# Mutations in an antibody Fv modelled against a *Formosa undariae* protein

A phenylalanine, set on a strand beside a loop bearing isoleucine and threonine, marked the site studied here. The target was a T9SS type A sorting domain-containing protein from *Formosa undariae*, possibly a single domain of it. All structures and outcomes were computed, and no affinity was measured.

Target sequence: PVPAKNTLNIKGITKDTTVQIYNITGALVQSTAIRVNAAAIDTSSLNSGIYFIKIENTVKKFVINK

Starting Fv: VH: QVQLQESGPGLVKPSETLSLTCTVSGGSISGDYAFWGWIRQPPGKGLEWIGSISYEGWAMYNPSLKSRVTISVDTSKNQFSLKMNSMTAADTAVYYCARITITYSVSSGTLQLNPRTYWGQGTLVTVSS VL: QSALTQPPSVSGAPGQRVAISCTGSSANIGAGNPVHWYQQLPRTAPKLLIYGTSNRPSGVPDRFSGSQSGTSASLVITGLQPEDEADYFCQSVDNSLGGMVFGTGTKVTVL

Backbone model:
């Protein structure tokens, strides 16, 4: 997937939920409430690197490359 | 079973650069949920995380050390390395390389990330003139 | 806080119970981050003893148990054995620093 910079595109959000983003050490670096059908997460506060995004019961790896 | 072995000089002069290599055997350094780290322990003291790197080359560092530390990875050799500039006597320590795995657990119906650390044997680095 | 606080030492006779506290802050243990425990025998690398606060890896006796509440965690050794004499370190993750933090270490002495 294309690395993100200040936004991370998402899809498949079926209900209001909380998105949690972790760095490679397992530290929680961002927690954001989102609404059903949200299409993007603001990641402008994150430095370049690898992160894990947890949405509902799924975890996916993504990259910030600024 | 994955094994980790540190290599490099045991003696470094003040102001010089430490260079250590960790060789991974019994498994591949490549993987989405394993990270490769350096942790040190001054004699008779506690443990300090230096930094970690993914196989793609994305590193994170302890902020207190970031200005003088570089961690790199060479997947073709199944190795990762540490360079630490401007060594002083306070940097004398046993240096461990480590495999940090991220596992998942369910607690009260909630999925949680659990990083776990598996250690190499350690190598003593003494900073002395 | 750049380290988790542990007592420097605890001691007990064979067969007794000892407990080791690990005190952090709202940025690490108090944020709900799990706590891991390592046993370090003299001149050896640390060995994983407890992960995810209370889980034992294969090969770790059930006399070792862990728990976490508030900003603190605890490792309990029941039925203390001479081979349990070692240094014990807790470890968590600090959300403010974005990285791993280790405890100050506790020497367990078997009397």

Binder residues are prefixed HC (heavy chain) or LC (light chain) and numbered sequentially along each chain, without an antibody numbering scheme. Unprefixed residues belong to the target. Each mutant was made from, and compared with, the best design so far, termed the working design.

## 1. HC L111E + LC M100K

Versus the starting design, this mutant was predicted to be the weaker binder, and it was set aside. In CDR-H3, HC Glu111 kept the backbone hydrogen bond that leucine had made to Lys54. In CDR-L3, LC Lys100 only grazed Thr25, as methionine had. These contacts did not explain the loss, although two new charges without salt bridges may have been costly to shield from water.

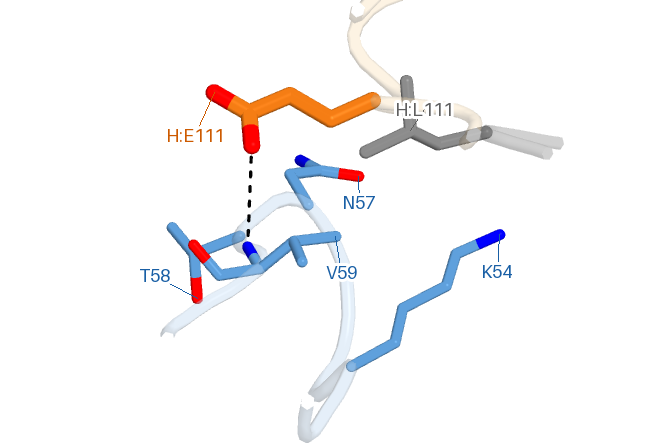
HC L111E near Lys54 and Val59, with the old side chain gray, the new one orange and target residues blue. Throughout, dashed lines are the polar contacts of just the one model drawn; some don't hold up in repeat predictions, and the text doesn't count them.

## 2. HC I53H + HC S54R + HC G109P

With these mutations, predicted binding suffered greatly, and the starting design was retained. HC Ile53 and HC Ser54, in CDR-H2, had lightly touched Ile24 and Ile50 respectively, while HC Gly109, in CDR-H3, had brushed Asn57. The mutant could not be placed reliably on the target. Polar bulk beside the isoleucines or a proline-constrained loop could have been responsible.

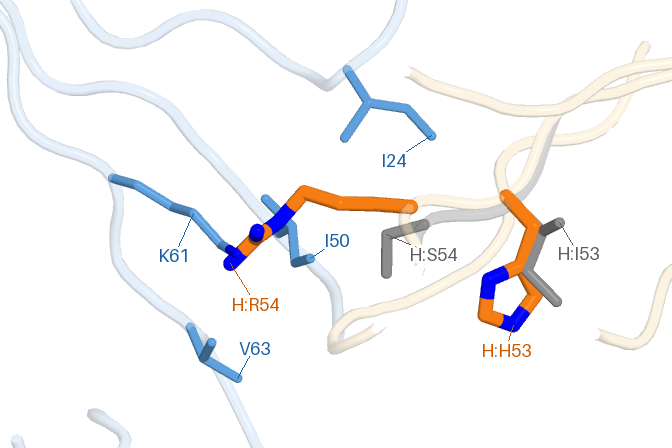
HC S54R and HC I53H, overlaid on the earlier pose, with Ile24, Ile50, Lys61 and Val63.

## 3. HC I102K + HC G109R + LC N95F

Modelled against the target, this mutant showed a large loss in affinity and was discarded. HC Ile102, in CDR-H3, had rested against Phe52, and LC Asn95, in CDR-L3, had contacted Leu28 and hydrogen-bonded to its backbone. HC Gly109 had been marginal. No dependable pose emerged, but the changes put a charge at a hydrophobic contact and removed a hydrogen-bonding amide, either of which might have hurt.

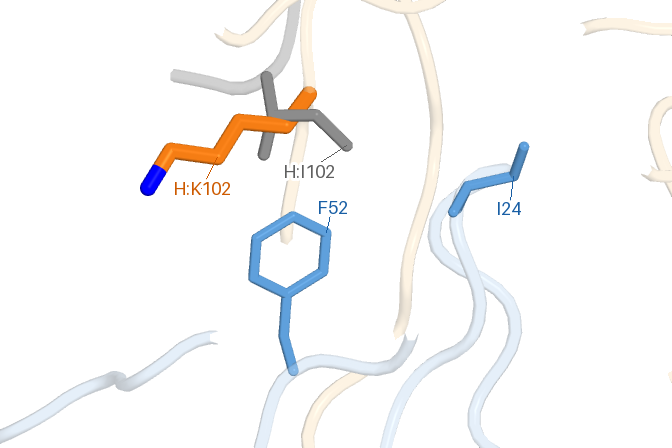
HC I102K, overlaid on the earlier pose, with Ile24 and Phe52.

## 4. HC I102L

According to the prediction, HC I102L made the binder better at holding the target, and the mutant became the working design. Isoleucine had packed against Phe52 alone, whereas leucine also reached Ile24. The two are similarly hydrophobic, so moving the branch one carbon farther from the backbone probably improved the fit to this nonpolar surface.

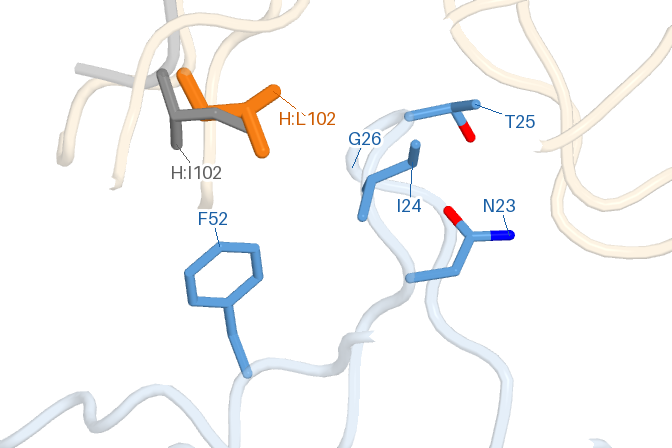
HC I102L with Ile24, Thr25 and Phe52.

## 5. HC W58T + LC M100R

Against the working design, this mutant was predicted to bind far more weakly and was dropped. HC Trp58, in CDR-H2, had covered Ser48, Gly49, Ile50, Val63 and Asn65, of which threonine retained only Gly49 and Ile50. Glycine leaves room for a flat ring to lie against a strand, and threonine was probably too small to substitute. LC Arg100 still just skimmed Thr25, but its charge may also have contributed.

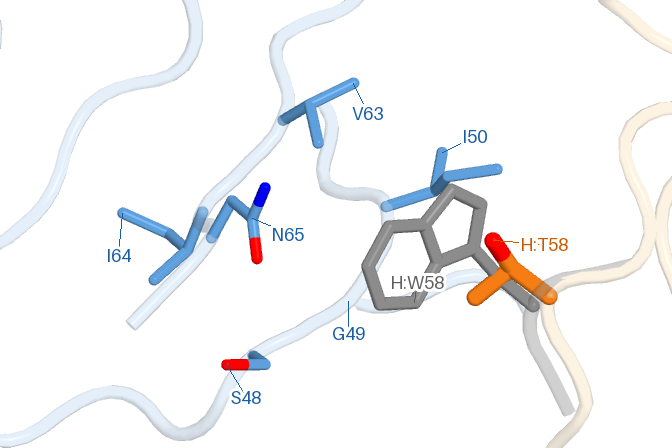
HC W58T with Ser48, Gly49, Ile50, Val63 and Asn65.

## 6. HC W58Y + HC I100Y + HC Y104W

Predicted binding improved with this combination, and all three mutations were carried forward. HC Tyr58 gave up Ser48 and Asn65 but, unlike threonine, kept Val63 along with Gly49 and Ile50. In CDR-H3, HC Tyr100 hydrogen-bonded to the Ile24 backbone, where isoleucine had made no stable contact. HC Trp104 extended the packing from Val59 alone to Tyr22 and Lys54 as well. Both the new hydroxyl and the broader ring were plausible contributors, but their effects could not be separated here.

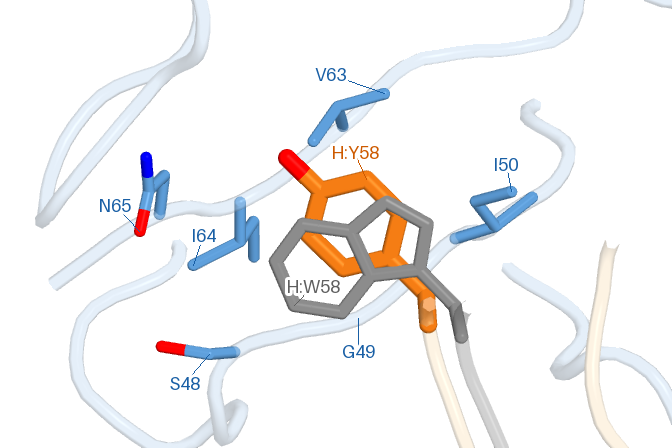
HC W58Y with Ser48, Gly49, Ile50, Val63 and Asn65.

## 7. HC M60L + LC G98R

This mutant showed a computed gain in affinity and became the working design. HC Leu60, in CDR-H2, lay against Asn23 and Ile24 just as methionine had. In CDR-L3, LC Gly98 had hydrogen-bonded through its backbone to Asn23 and Thr25. Arginine kept the Asn23 bond and lost the other, while packing against Val29 and bonding to its backbone. A long side chain ending in hydrogen-bond donors suits such a strand, although HC Leu60 may have shared in the gain.

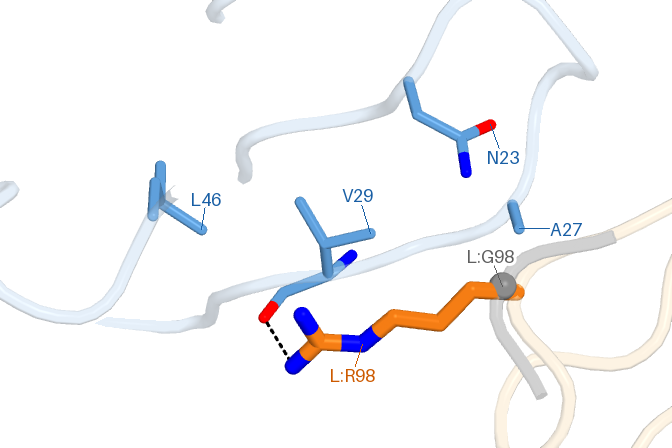
LC G98R with Asn23, Ala27, Val29 and Leu46.

## 8. HC L111M + LC G99A

In the prediction, these mutations left the binder about as good at holding the target, and neither was kept. HC Leu111 by now lay against Tyr22 and Phe52, and the similarly nonpolar methionine did likewise. In CDR-L3, LC Ala99 retained glycine's faint contact with Thr25 but not that with Ala27.

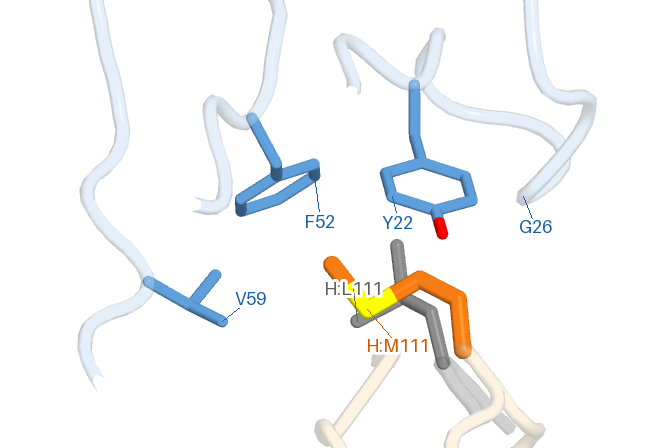
HC L111M with Tyr22, Gly26, Phe52 and Val59.

## 9. HC F35L + LC R98G

Relative to the working design, this mutant was the weaker predicted binder and was rejected. HC Phe35, in CDR-H1, had spanned Ile24, Ile50 and Phe52, whereas leucine met Ile24 and Thr25. LC Gly98 recovered the bond to Thr25 but surrendered Val29.

Elsewhere, HC Tyr100 lost its bond to Ile24, and HC Leu111 exchanged Tyr22 and Phe52 for a backbone bond to Lys54. HC Leu113 gained contact with Gly26. The interface had apparently shifted, and neither mutation could be blamed alone.

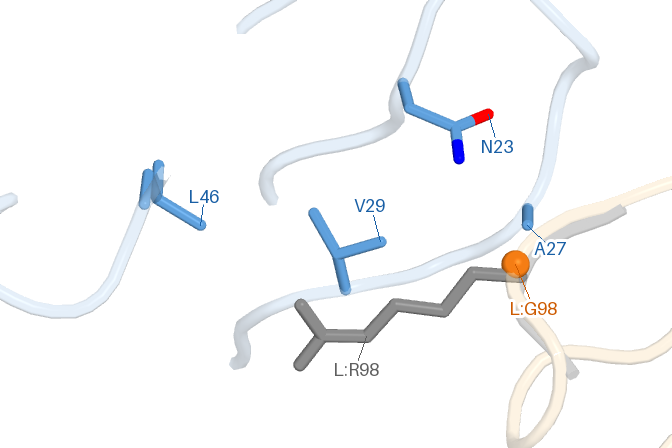
LC R98G with Asn23, Ala27, Val29 and Leu46.

## 10. HC T101V + HC W104Y

Modelled binding was essentially unaffected by this pair, so the working design stood. HC residue 101, in CDR-H3, made no lasting contact as threonine or valine. HC Tyr104 lost tryptophan's contact with Tyr22, kept Lys54 and Val59, and both packed against and hydrogen-bonded to Asn57. That exchange may have offset the smaller ring.

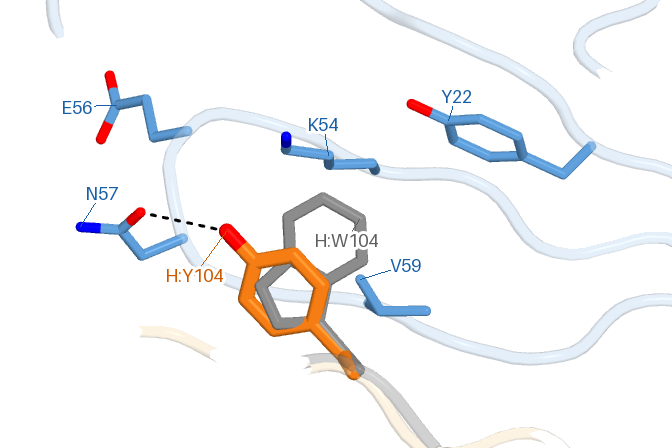
HC W104Y with Tyr22, Lys54, Asn57 and Val59.

## 11. HC L111M

Tested alone, HC L111M gave no appreciable change in computed affinity and was not adopted. Methionine reproduced leucine's packing on Tyr22 and Phe52, suggesting that these rings accepted either a branched or an unbranched hydrophobic partner.

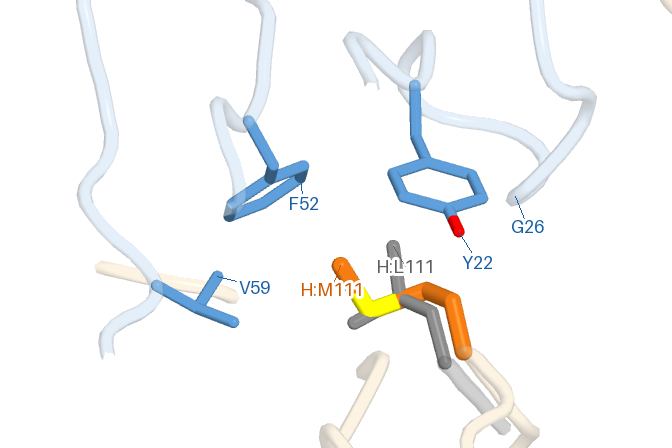
HC L111M with Tyr22, Gly26, Phe52 and Val59.

## 12. HC Y33F + HC L111M + HC N114T

This mutant was predicted to hold the target neither much better nor much worse, and the working design remained. In CDR-H1, HC Phe33 packed on Phe52, where tyrosine had no persistent contact in the working design. HC Met111 again met Tyr22 and Phe52, and HC residue 114, in CDR-H3, had no steady partner before or after. The extra aromatic contact brought no evident benefit.

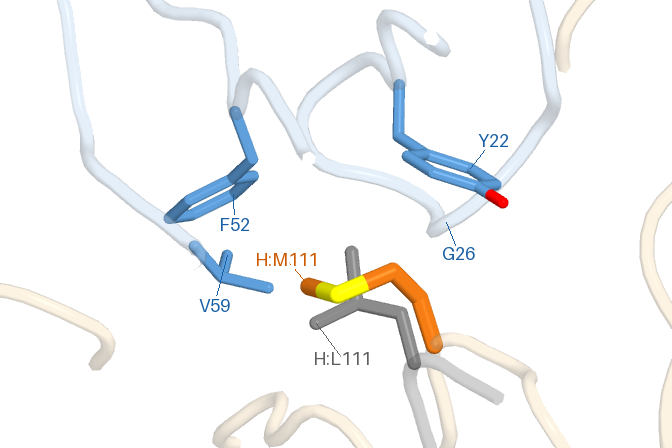
HC L111M with Tyr22, Gly26, Phe52 and Val59.

## 13. HC Y100Q + LC G99L

Compared with the working design, this mutant was expected to bind more weakly and was not kept. HC Gln100 failed to reproduce tyrosine's hydrogen bond to the Ile24 backbone, perhaps because it was shorter and more flexible. LC Leu99, like alanine earlier, grazed Thr25 and lost Ala27, while HC Asp32 gained contact with Lys61. The missing bond was a plausible cause, though a cost from leucine's bulk could not be excluded.

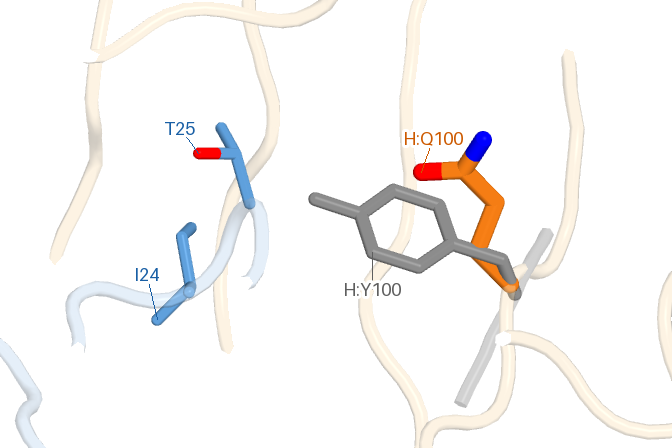
HC Y100Q with Ile24 and Thr25.

## 14. HC Y33F + HC L111M

With these two mutations, predicted binding was little changed, and neither was retained. HC Met111 preserved the contacts with Tyr22 and Phe52. This time HC Phe33, like tyrosine, found no stable partner, suggesting that its contact with Phe52 in mutant 12 had been marginal.

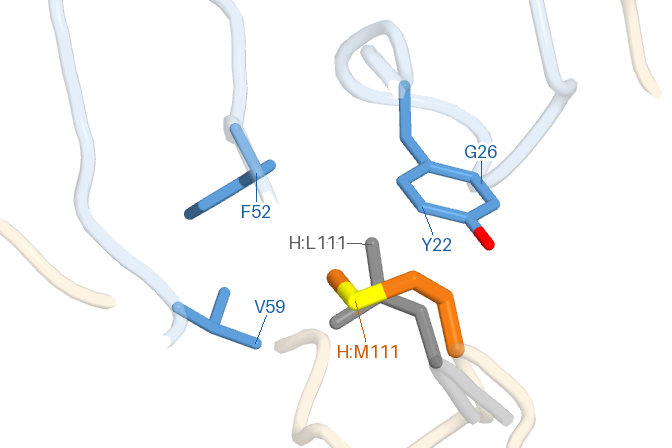
HC L111M with Tyr22, Gly26, Phe52 and Val59.

## 15. HC W104Y + HC L111M

This mutant showed roughly unchanged affinity in the model and did not replace the working design. HC Tyr104 again lost Tyr22 and packed on Lys54 and Val59, now hydrogen-bonding to Lys54. HC Met111 covered Tyr22 and Phe52 as leucine had. Together with mutant 10, this suggested that tryptophan at HC 104 was not essential to the gain in mutant 6.

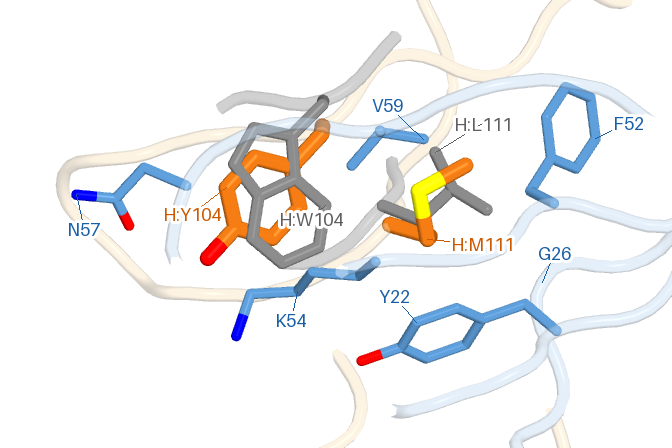
HC W104Y and HC L111M with Tyr22, Phe52, Lys54 and Val59.

## The resulting design and the preferences of the site

The best design was mutant 7, carrying HC W58Y + HC M60L + HC I100Y + HC I102L + HC Y104W + LC G98R. It was predicted to bind far better than the starting Fv, with a confidently modelled interface.

Final Fv: VH: QVQLQESGPGLVKPSETLSLTCTVSGGSISGDYAFWGWIRQPPGKGLEWIGSISYEGYALYNPSLKSRVTISVDTSKNQFSLKMNSMTAADTAVYYCARYTLTWSVSSGTLQLNPRTYWGQGTLVTVSS VL: QSALTQPPSVSGAPGQRVAISCTGSSANIGAGNPVHWYQQLPRTAPKLLIYGTSNRPSGVPDRFSGSQSGTSASLVITGLQPEDEADYFCQSVDNSLRGMVFGTGTKVTVL

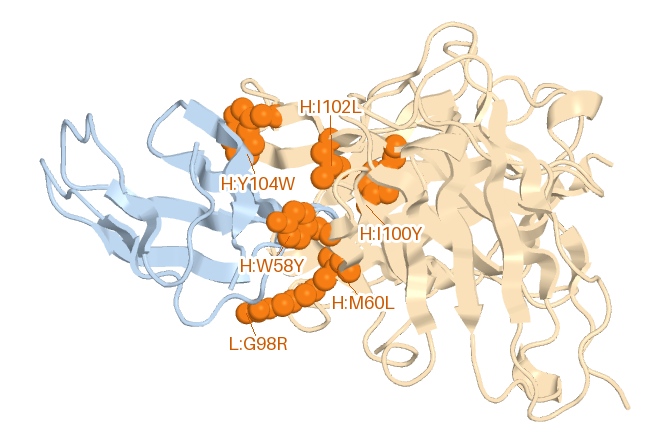
The final complex, with the target pale blue, the binder pale orange and side chains differing from the start as orange spheres.

The predictions favored hydrophobic coverage of Ile24, Ile50 and Phe52, supplied by HC Phe35 with HC Leu60 and HC Leu102 alongside. HC I102L was the only gain traced to a single mutation, and in the final model that leucine lay against Ile24 and Thr25. Aromatic rings suited HC 58, over Gly49, Ile50 and Val63, and HC 104, where tryptophan or tyrosine covered Lys54 and Val59. Leucine or methionine at HC 111 served for Tyr22 and Phe52.

The favored polar side chains reached the target's backbone: HC Tyr100 at Ile24, LC Asn95 at Leu28 and LC Arg98 at Val29. HC Trp49, LC Val93 and LC Met100 completed the packing around Thr25. The starting salt bridges from HC Asp32 and HC Glu56 to Lys61 were absent from the final interface.

With the caveat that every loss involved several mutations, the predictions argued against shrinking the rings at HC 35, 58 and 100 to nonaromatic residues, and against placing charges at HC 102, HC 111 or LC 100. They favored well-fitted nonpolar side chains at the hydrophobic core of the site, with polar groups placed where a hydrogen-bond partner was within reach.